# Substitutions in a minibinder against a Roadblock/LAMTOR2 protein

Our target was the Roadblock/LAMTOR2 domain-containing protein from Kouleothrix.

Target sequence: MKADVDPTLARQLDAARATEPVEAVLMLRDGAPQGDSAAALMQQASDEDADAEMNYMPRIGALVVRAQSHVIRLLISQPTVEVASANQRAEGYYL

Starting binder: MYILKIEYKDEDEEEIEEEEIEIEEEELKDAAEEAVLEMKAFFKKNPNAVIRKISLFDKNGNLLEQMRPPAGKLKKLRPGEFLPVFLYLMEQ

The predicted pose of the binder on its target:
């Protein structure tokens, strides 16, 4: 049930103060109504961080969120999130 | 039109295979979204695939984006390693 958190995002969260913004890409689990899951995550983020920025992409089942790091940690803990990654290229990959 | 190429092998096989997927979209942002869907489907079908290289080309054969593991090593990709590459293209 735990989300698969990529190492880059984990490092960003470890380095950030609780109120520092972090941007994450959350991939939602198949088999749940993703629209309802996305809405719940977005409501949670807004409740905790009035300045949260969110972009839901329903076709690929991804929610991009920029919010305080403690909020990102809360969202990652939700059972509807399968993968969490930083919104940047993985380190060490070449073109 | 765009072409997504996936160079891979099954972990238990010795031979490198190539899957070439035609993406029938006009706009790059739409093609990038479709590429993410194709990558998700590919890994669902091939859960043990290790990747040599993933490339996206336009209809003229120009390389638009590419991902390869360091130093020629084959690697099983995590979703966090390919999704951000294509998200960038979707926002163009």
């Amino acid at each position: 049930m735990k989300a698969d958190v990529d190492p880059t995002l984990a490092r960003q969260l470890d380095a950030a103060r609780a109120t520092e913004p972090v941007e994450a890409v959350l991939m939602l689990r198949d088999g749940a109504p993703q629209g309802d899951s996305a809405a719940a995550l977005m409501q949670q983020a807004s409740d905790e961080d009035a300045d949260a920025e969110m972009n839901y992409m329903p076709r690929i089942g991804a929610l991009v969120v920029r919010a305080q790091s403690h909020v990102i940690r809360l969202l990652i803990s939700q059972p509807t999130v399968e993968v969490a990654s930083a919104n940047q290229r993985a380190e060490g990959y070449y073109l | 039109m765009y072409i997504l190429k996936i160079e891979y092998k099954d972990e238990d096989e010795e031979e490198i295979e190539e899957e070439e997927i035609e993406i029938e979209e006009e706009e790059l942002k739409d093609a990038a979204e479709e590429a993410v869907l194709e990558m998700k489907a590919f890994f669902k079908k091939n859960p043990n695939a290790v990747i040599r290289k993933i490339s996206l080309f336009d209809k003229n054969g120009n390389l638009l984006e590419q991902m390869r593991p360091p130093a020629g090593k084959l690697k099983k990709l995590r979703p966090g390693e390919f999704l951000p590459v294509f998200l960038y293209l979707m926002e163009q």

Every structure and every effect on binding described here came from computation, not experiment.

## 1. P84V+E91Q

We began in the binder's second helix, where P84V+E91Q gave a better predicted binder. Pro84 had rested on target Gln88; valine lay against target Arg89 instead, while the new Gln91 just grazed target Asn55. Replacing proline may have relaxed the helix, but neither substitution was tested alone. This variant became the parent sequence.

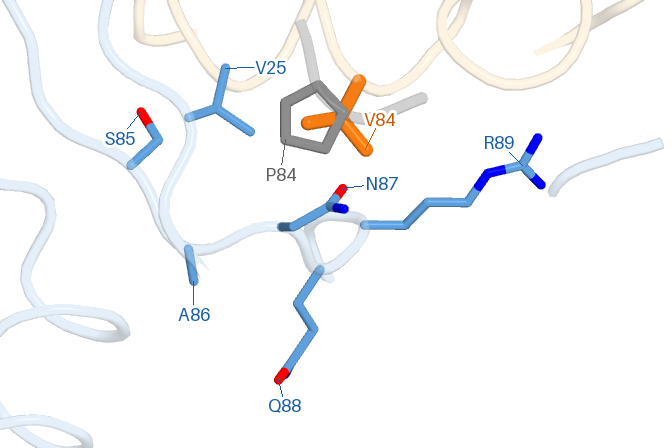
P84V near target Gln88 and Arg89, with the old side chain gray, the new one orange and target residues blue. Each close-up shows one of several predicted models, with close polar atoms joined by dashes; the text follows the consensus of the predictions, so the two can differ.

## 2. G80I+L83G

In the same helix, G80I+L83G ranked worse than the parent sequence and was dropped. Ile80 settled against target Met27, Glu82 and Val83, but glycine gave up Leu83's hold on target Val25, Met27 and Ile60, and the binder shifted. Uncovering that hydrophobic patch was the likely cost.

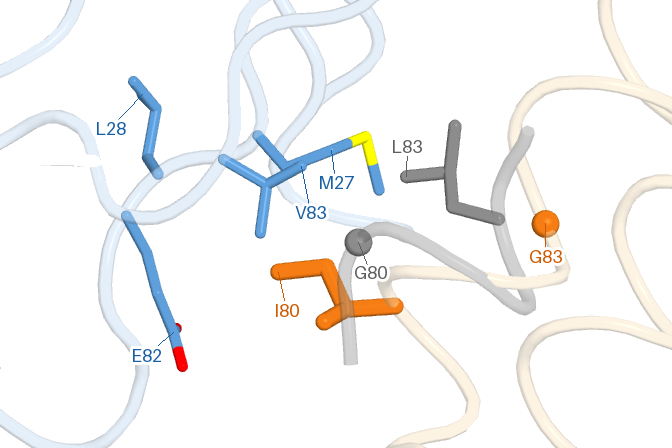
G80I+L83G near target Met27, Glu82 and Val83, with the old binder superimposed on the new pose.

## 3. L37F

Over in the first helix, L37F underperformed in silico. Leucine had nestled against target Ile60, whereas phenylalanine only skimmed that residue and its neighbor Arg59. The ring apparently fitted less well than a branched chain, and leucine stayed.

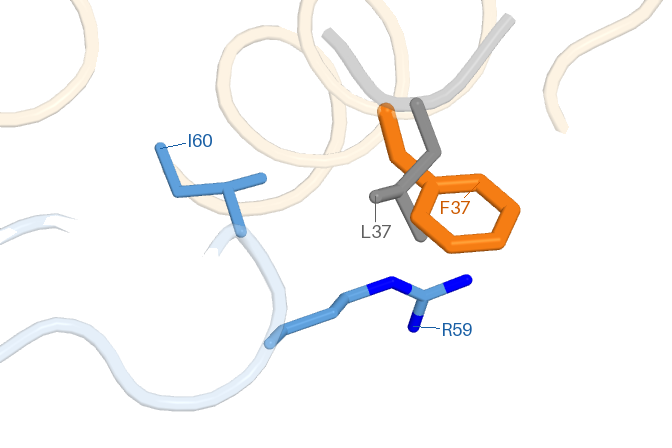
L37F beside target Arg59 and Ile60.

## 4. E33V+E65D

E33V+E65D was expected to reduce affinity and was set aside. In the first helix, valine preserved Glu33's contact with target Arg59. On the fourth strand, Glu65's salt bridge to target Arg89 gave way to contact with target Leu95, probably because aspartate was too short to reach.

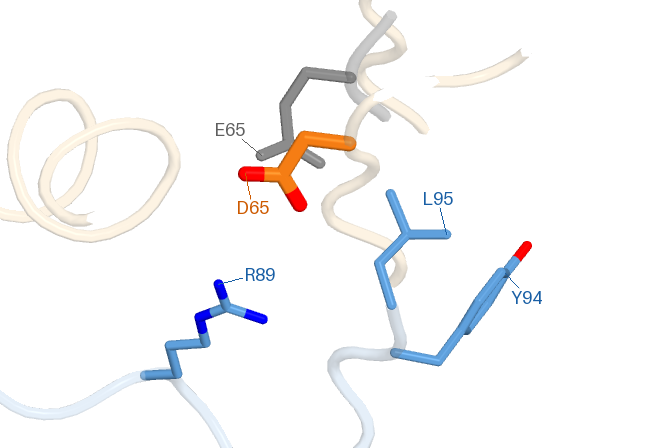
E65D with target Arg89, Tyr94 and Leu95.

## 5. E34D+L83H

With one substitution in each helix, E34D+L83H was a poorer predicted binder. Asp34 retained the salt bridge to target Arg59. His83 kept target Met27 and hydrogen-bonded to target Ser85, but lost Val25 and Ile60 as the binder moved. A polar bond seemed a poor exchange for hydrophobic packing, and the parent sequence stood.

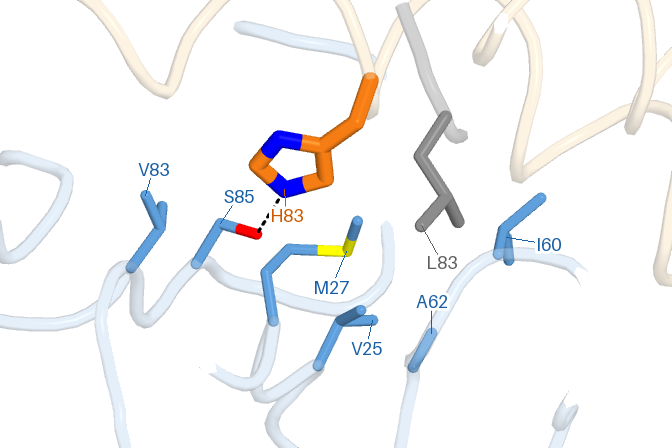
L83H among target Val25, Met27, Ile60 and Ser85.

## 6. L83V+Q91K

L83V+Q91K ranked about level with the parent sequence and was not adopted. Valine covered the same target residues as leucine, Val25, Met27 and Ile60, suggesting that a smaller aliphatic group sufficed. Lys91, like glutamine, hardly reached target Asn55.

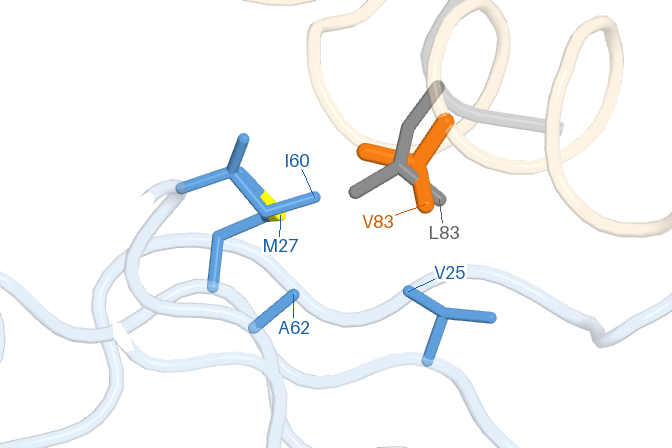
L83V with target Val25, Met27 and Ile60.

## 7. V36M+R68Q

V36M+R68Q made little difference in silico, so the parent sequence remained. Methionine took over valine's contact with target Ile60. In a binder loop, Gln68 lost arginine's backbone hydrogen bond with target Tyr93. Gains elsewhere, including a salt bridge from binder Glu33 to target Arg59, may have compensated.

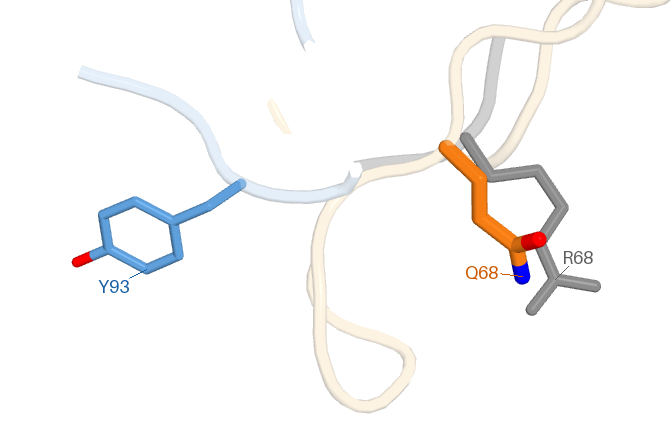
R68Q beside target Tyr93.

## 8. L37E+R68Y

L37E+R68Y ranked far worse and was discarded. The binder could not be placed reliably, so we had no new contacts to read. Leu37 had leaned on target Ile60, and Arg68 had paired with the backbone of target Tyr93. Putting a charge against isoleucine was one plausible problem.

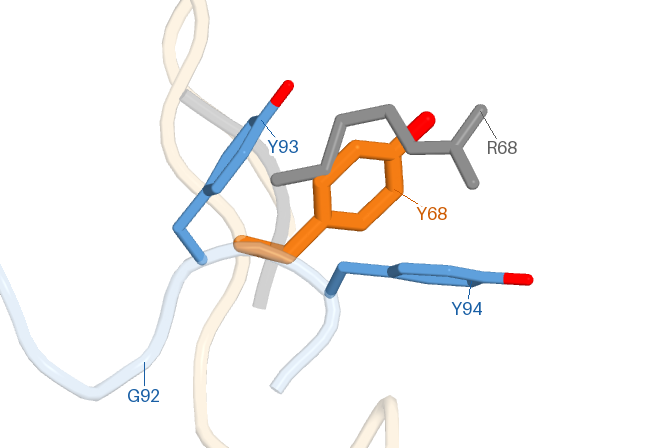
R68Y with target Gly92, Tyr93 and Tyr94.

## 9. E33D+L37D

The first-helix pair E33D+L37D gave a much poorer predicted binder, also discarded. Glu33 and Leu37 had covered target Arg59 and Ile60, but the variant's placement was uncertain. Again we could suspect an acid at position 37, although aspartate's low helix propensity might also have mattered.

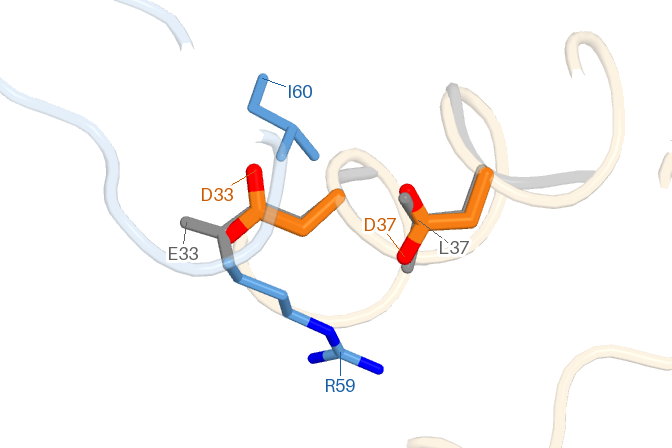
E33D+L37D superimposed on the parent sequence's pose, near target Arg59 and Ile60.

## 10. L37Y+E81L

L37Y+E81L was expected to hurt binding and went no further. In a shifted pose, Tyr37 met target Arg59 instead of Ile60. In the second helix, Leu81 exchanged glutamate's contact with target Ala90 for target Asp4 and Asp6. That removed a like-charge pairing with Asp6 but set a greasy group against two acids, perhaps a poor trade.

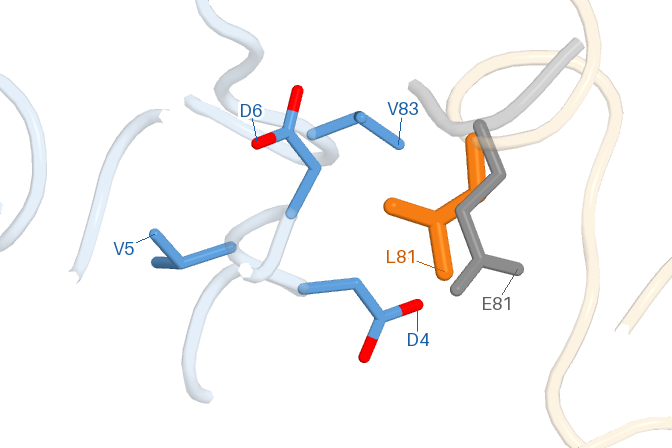
E81L near target Asp4 and Asp6, with the old binder superimposed on the new pose.

## 11. E81D

On its own, E81D underperformed in silico. Glutamate had touched target Ala90 despite lying near the negative charge of target Asp6; aspartate made no lasting contact. Reach may have mattered here, and Glu81 was retained.

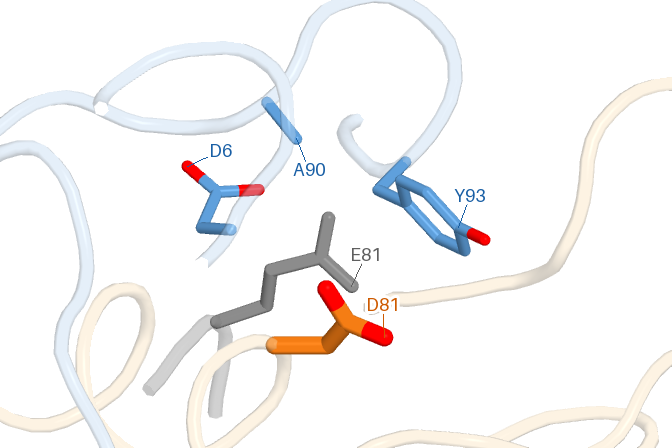
E81D with target Asp6, Ala90 and Tyr93.

## 12. Y88H

Farther along the second helix, Y88H was expected to enhance affinity. Tyrosine had found no consistent partner, while histidine hydrogen-bonded to target Arg89. Its compact ring offered a nitrogen able to accept such a bond, a likely reason for the gain. His88 joined the parent sequence.

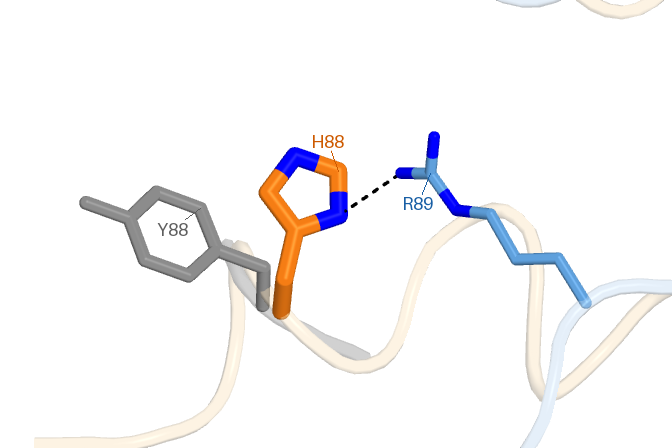
Y88H beside target Arg89.

## 13. D30E+M90I

D30E+M90I outperformed that new parent sequence in silico, and both substitutions were carried forward. Binder position 30, in the first helix, only brushed target Arg59 with either acid. Position 90, in the second, moved from target Ile60 to Met57. That new hydrophobic pairing was the more visible change, though no variant isolated it.

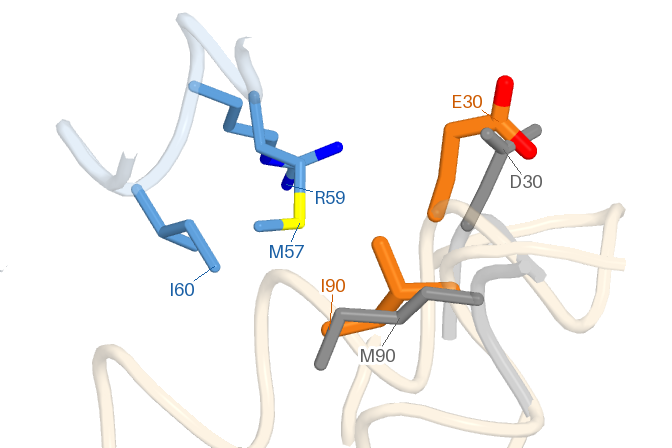
D30E+M90I with target Met57, Arg59 and Ile60.

## 14. P69R

The loop substitution P69R ranked worse and was left behind. Proline had lightly touched target Glu91 through Tyr93, and arginine hydrogen-bonded to that glutamate's backbone. But binder Pro70 lost its packing there, and binder Lys40 lost a salt bridge to target Asp30. Proline may have helped shape the loop.

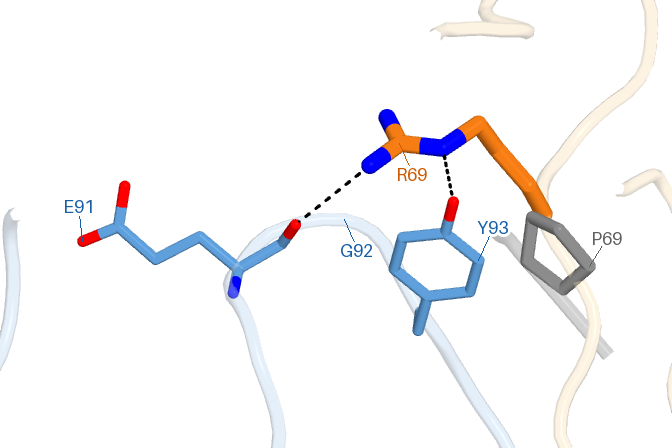
P69R alongside target Glu91, Gly92 and Tyr93.

## 15. P69R+V85L

P69R+V85L left predicted binding about unchanged, and the parent sequence stood. Arg69 again bonded to the backbone of target Glu91. In the second helix, Leu85 lay against target Tyr94, replacing Val85's backbone hydrogen bond to target Arg89. Given the previous variant, leucine appeared to offset arginine's cost.

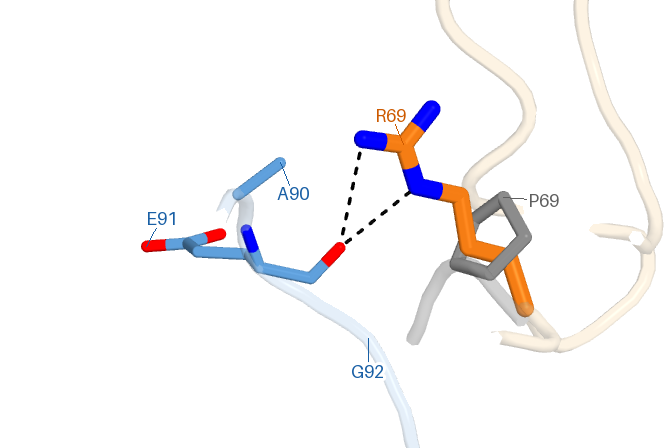
P69R near target Ala90, Glu91 and Gly92.

## 16. V50L

On the third strand, V50L was expected to reduce affinity sharply and was rejected. Neither side chain engaged the target, although binder Pro70 and Val85 lost contacts with target Glu91 and Arg89, respectively. Those losses did not readily explain so large an effect; the binder's own packing may have been disturbed.

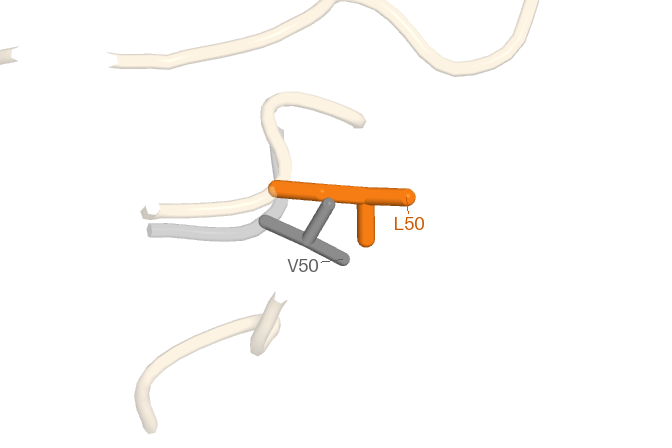
V50L, with no target residue close enough to draw.

## 17. V50L+F82Y

V50L+F82Y ranked worse than the parent sequence, though less severely than V50L alone, and was not kept. Neither position held the target before or after, even though 82 sat in the second helix. Binder Leu63, Gln66 and Met67 lost contacts with target Tyr94 and Leu95, suggesting an indirect effect.

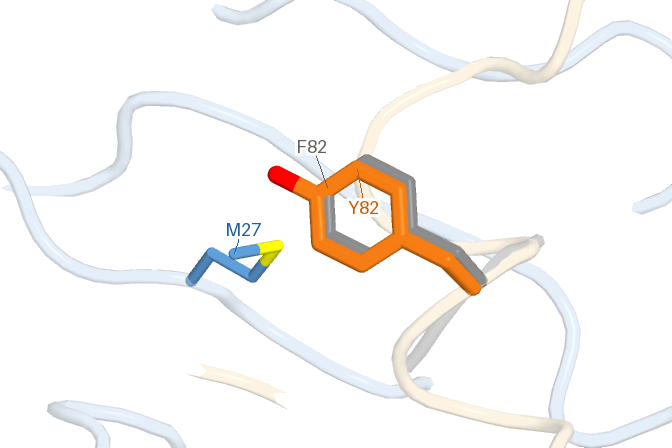
F82Y near target Met27.

## What this target wanted

The best design came from variant 13 and ranked far better than the start. It carried D30E+P84V+Y88H+M90I+E91Q.

Final binder: MYILKIEYKDEDEEEIEEEEIEIEEEELKEAAEEAVLEMKAFFKKNPNAVIRKISLFDKNGNLLEQMRPPAGKLKKLRPGEFLVVFLHLIQQ

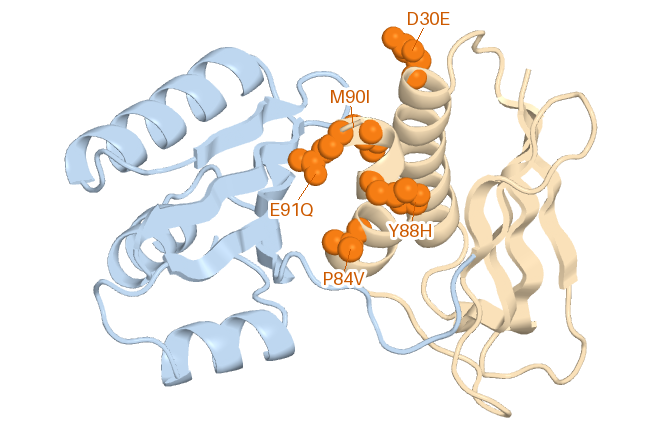
The final complex, with the target pale blue, the binder pale orange and the substituted side chains as orange spheres.

So what did the predictions favor? At the center, they favored aliphatic side chains: leucine or valine at binder position 83 against target Val25, Met27 and Ile60, and leucine at 37 against Ile60. Binder Leu87 and Ile90 extended that surface over target Met57.

Around it, the best model gave the target's charges partners. Binder Glu25 and Glu34 met target Arg59, binder Glu65 and His88 met target Arg89, and binder Lys40 and Arg78 paired with target Asp30 and Asp4. Of these, only His88 was shown to help the ranking by itself. Binder Gln66 and Arg68 held the target's tail through backbone hydrogen bonds.

Finally, the predictions disfavored phenylalanine at binder position 37, leucine at 50, aspartate at 81 and arginine alone at 69. With the caution due to paired substitutions, they also argued against acids or tyrosine at 37, glycine or histidine at 83, and a shorter acid at 65.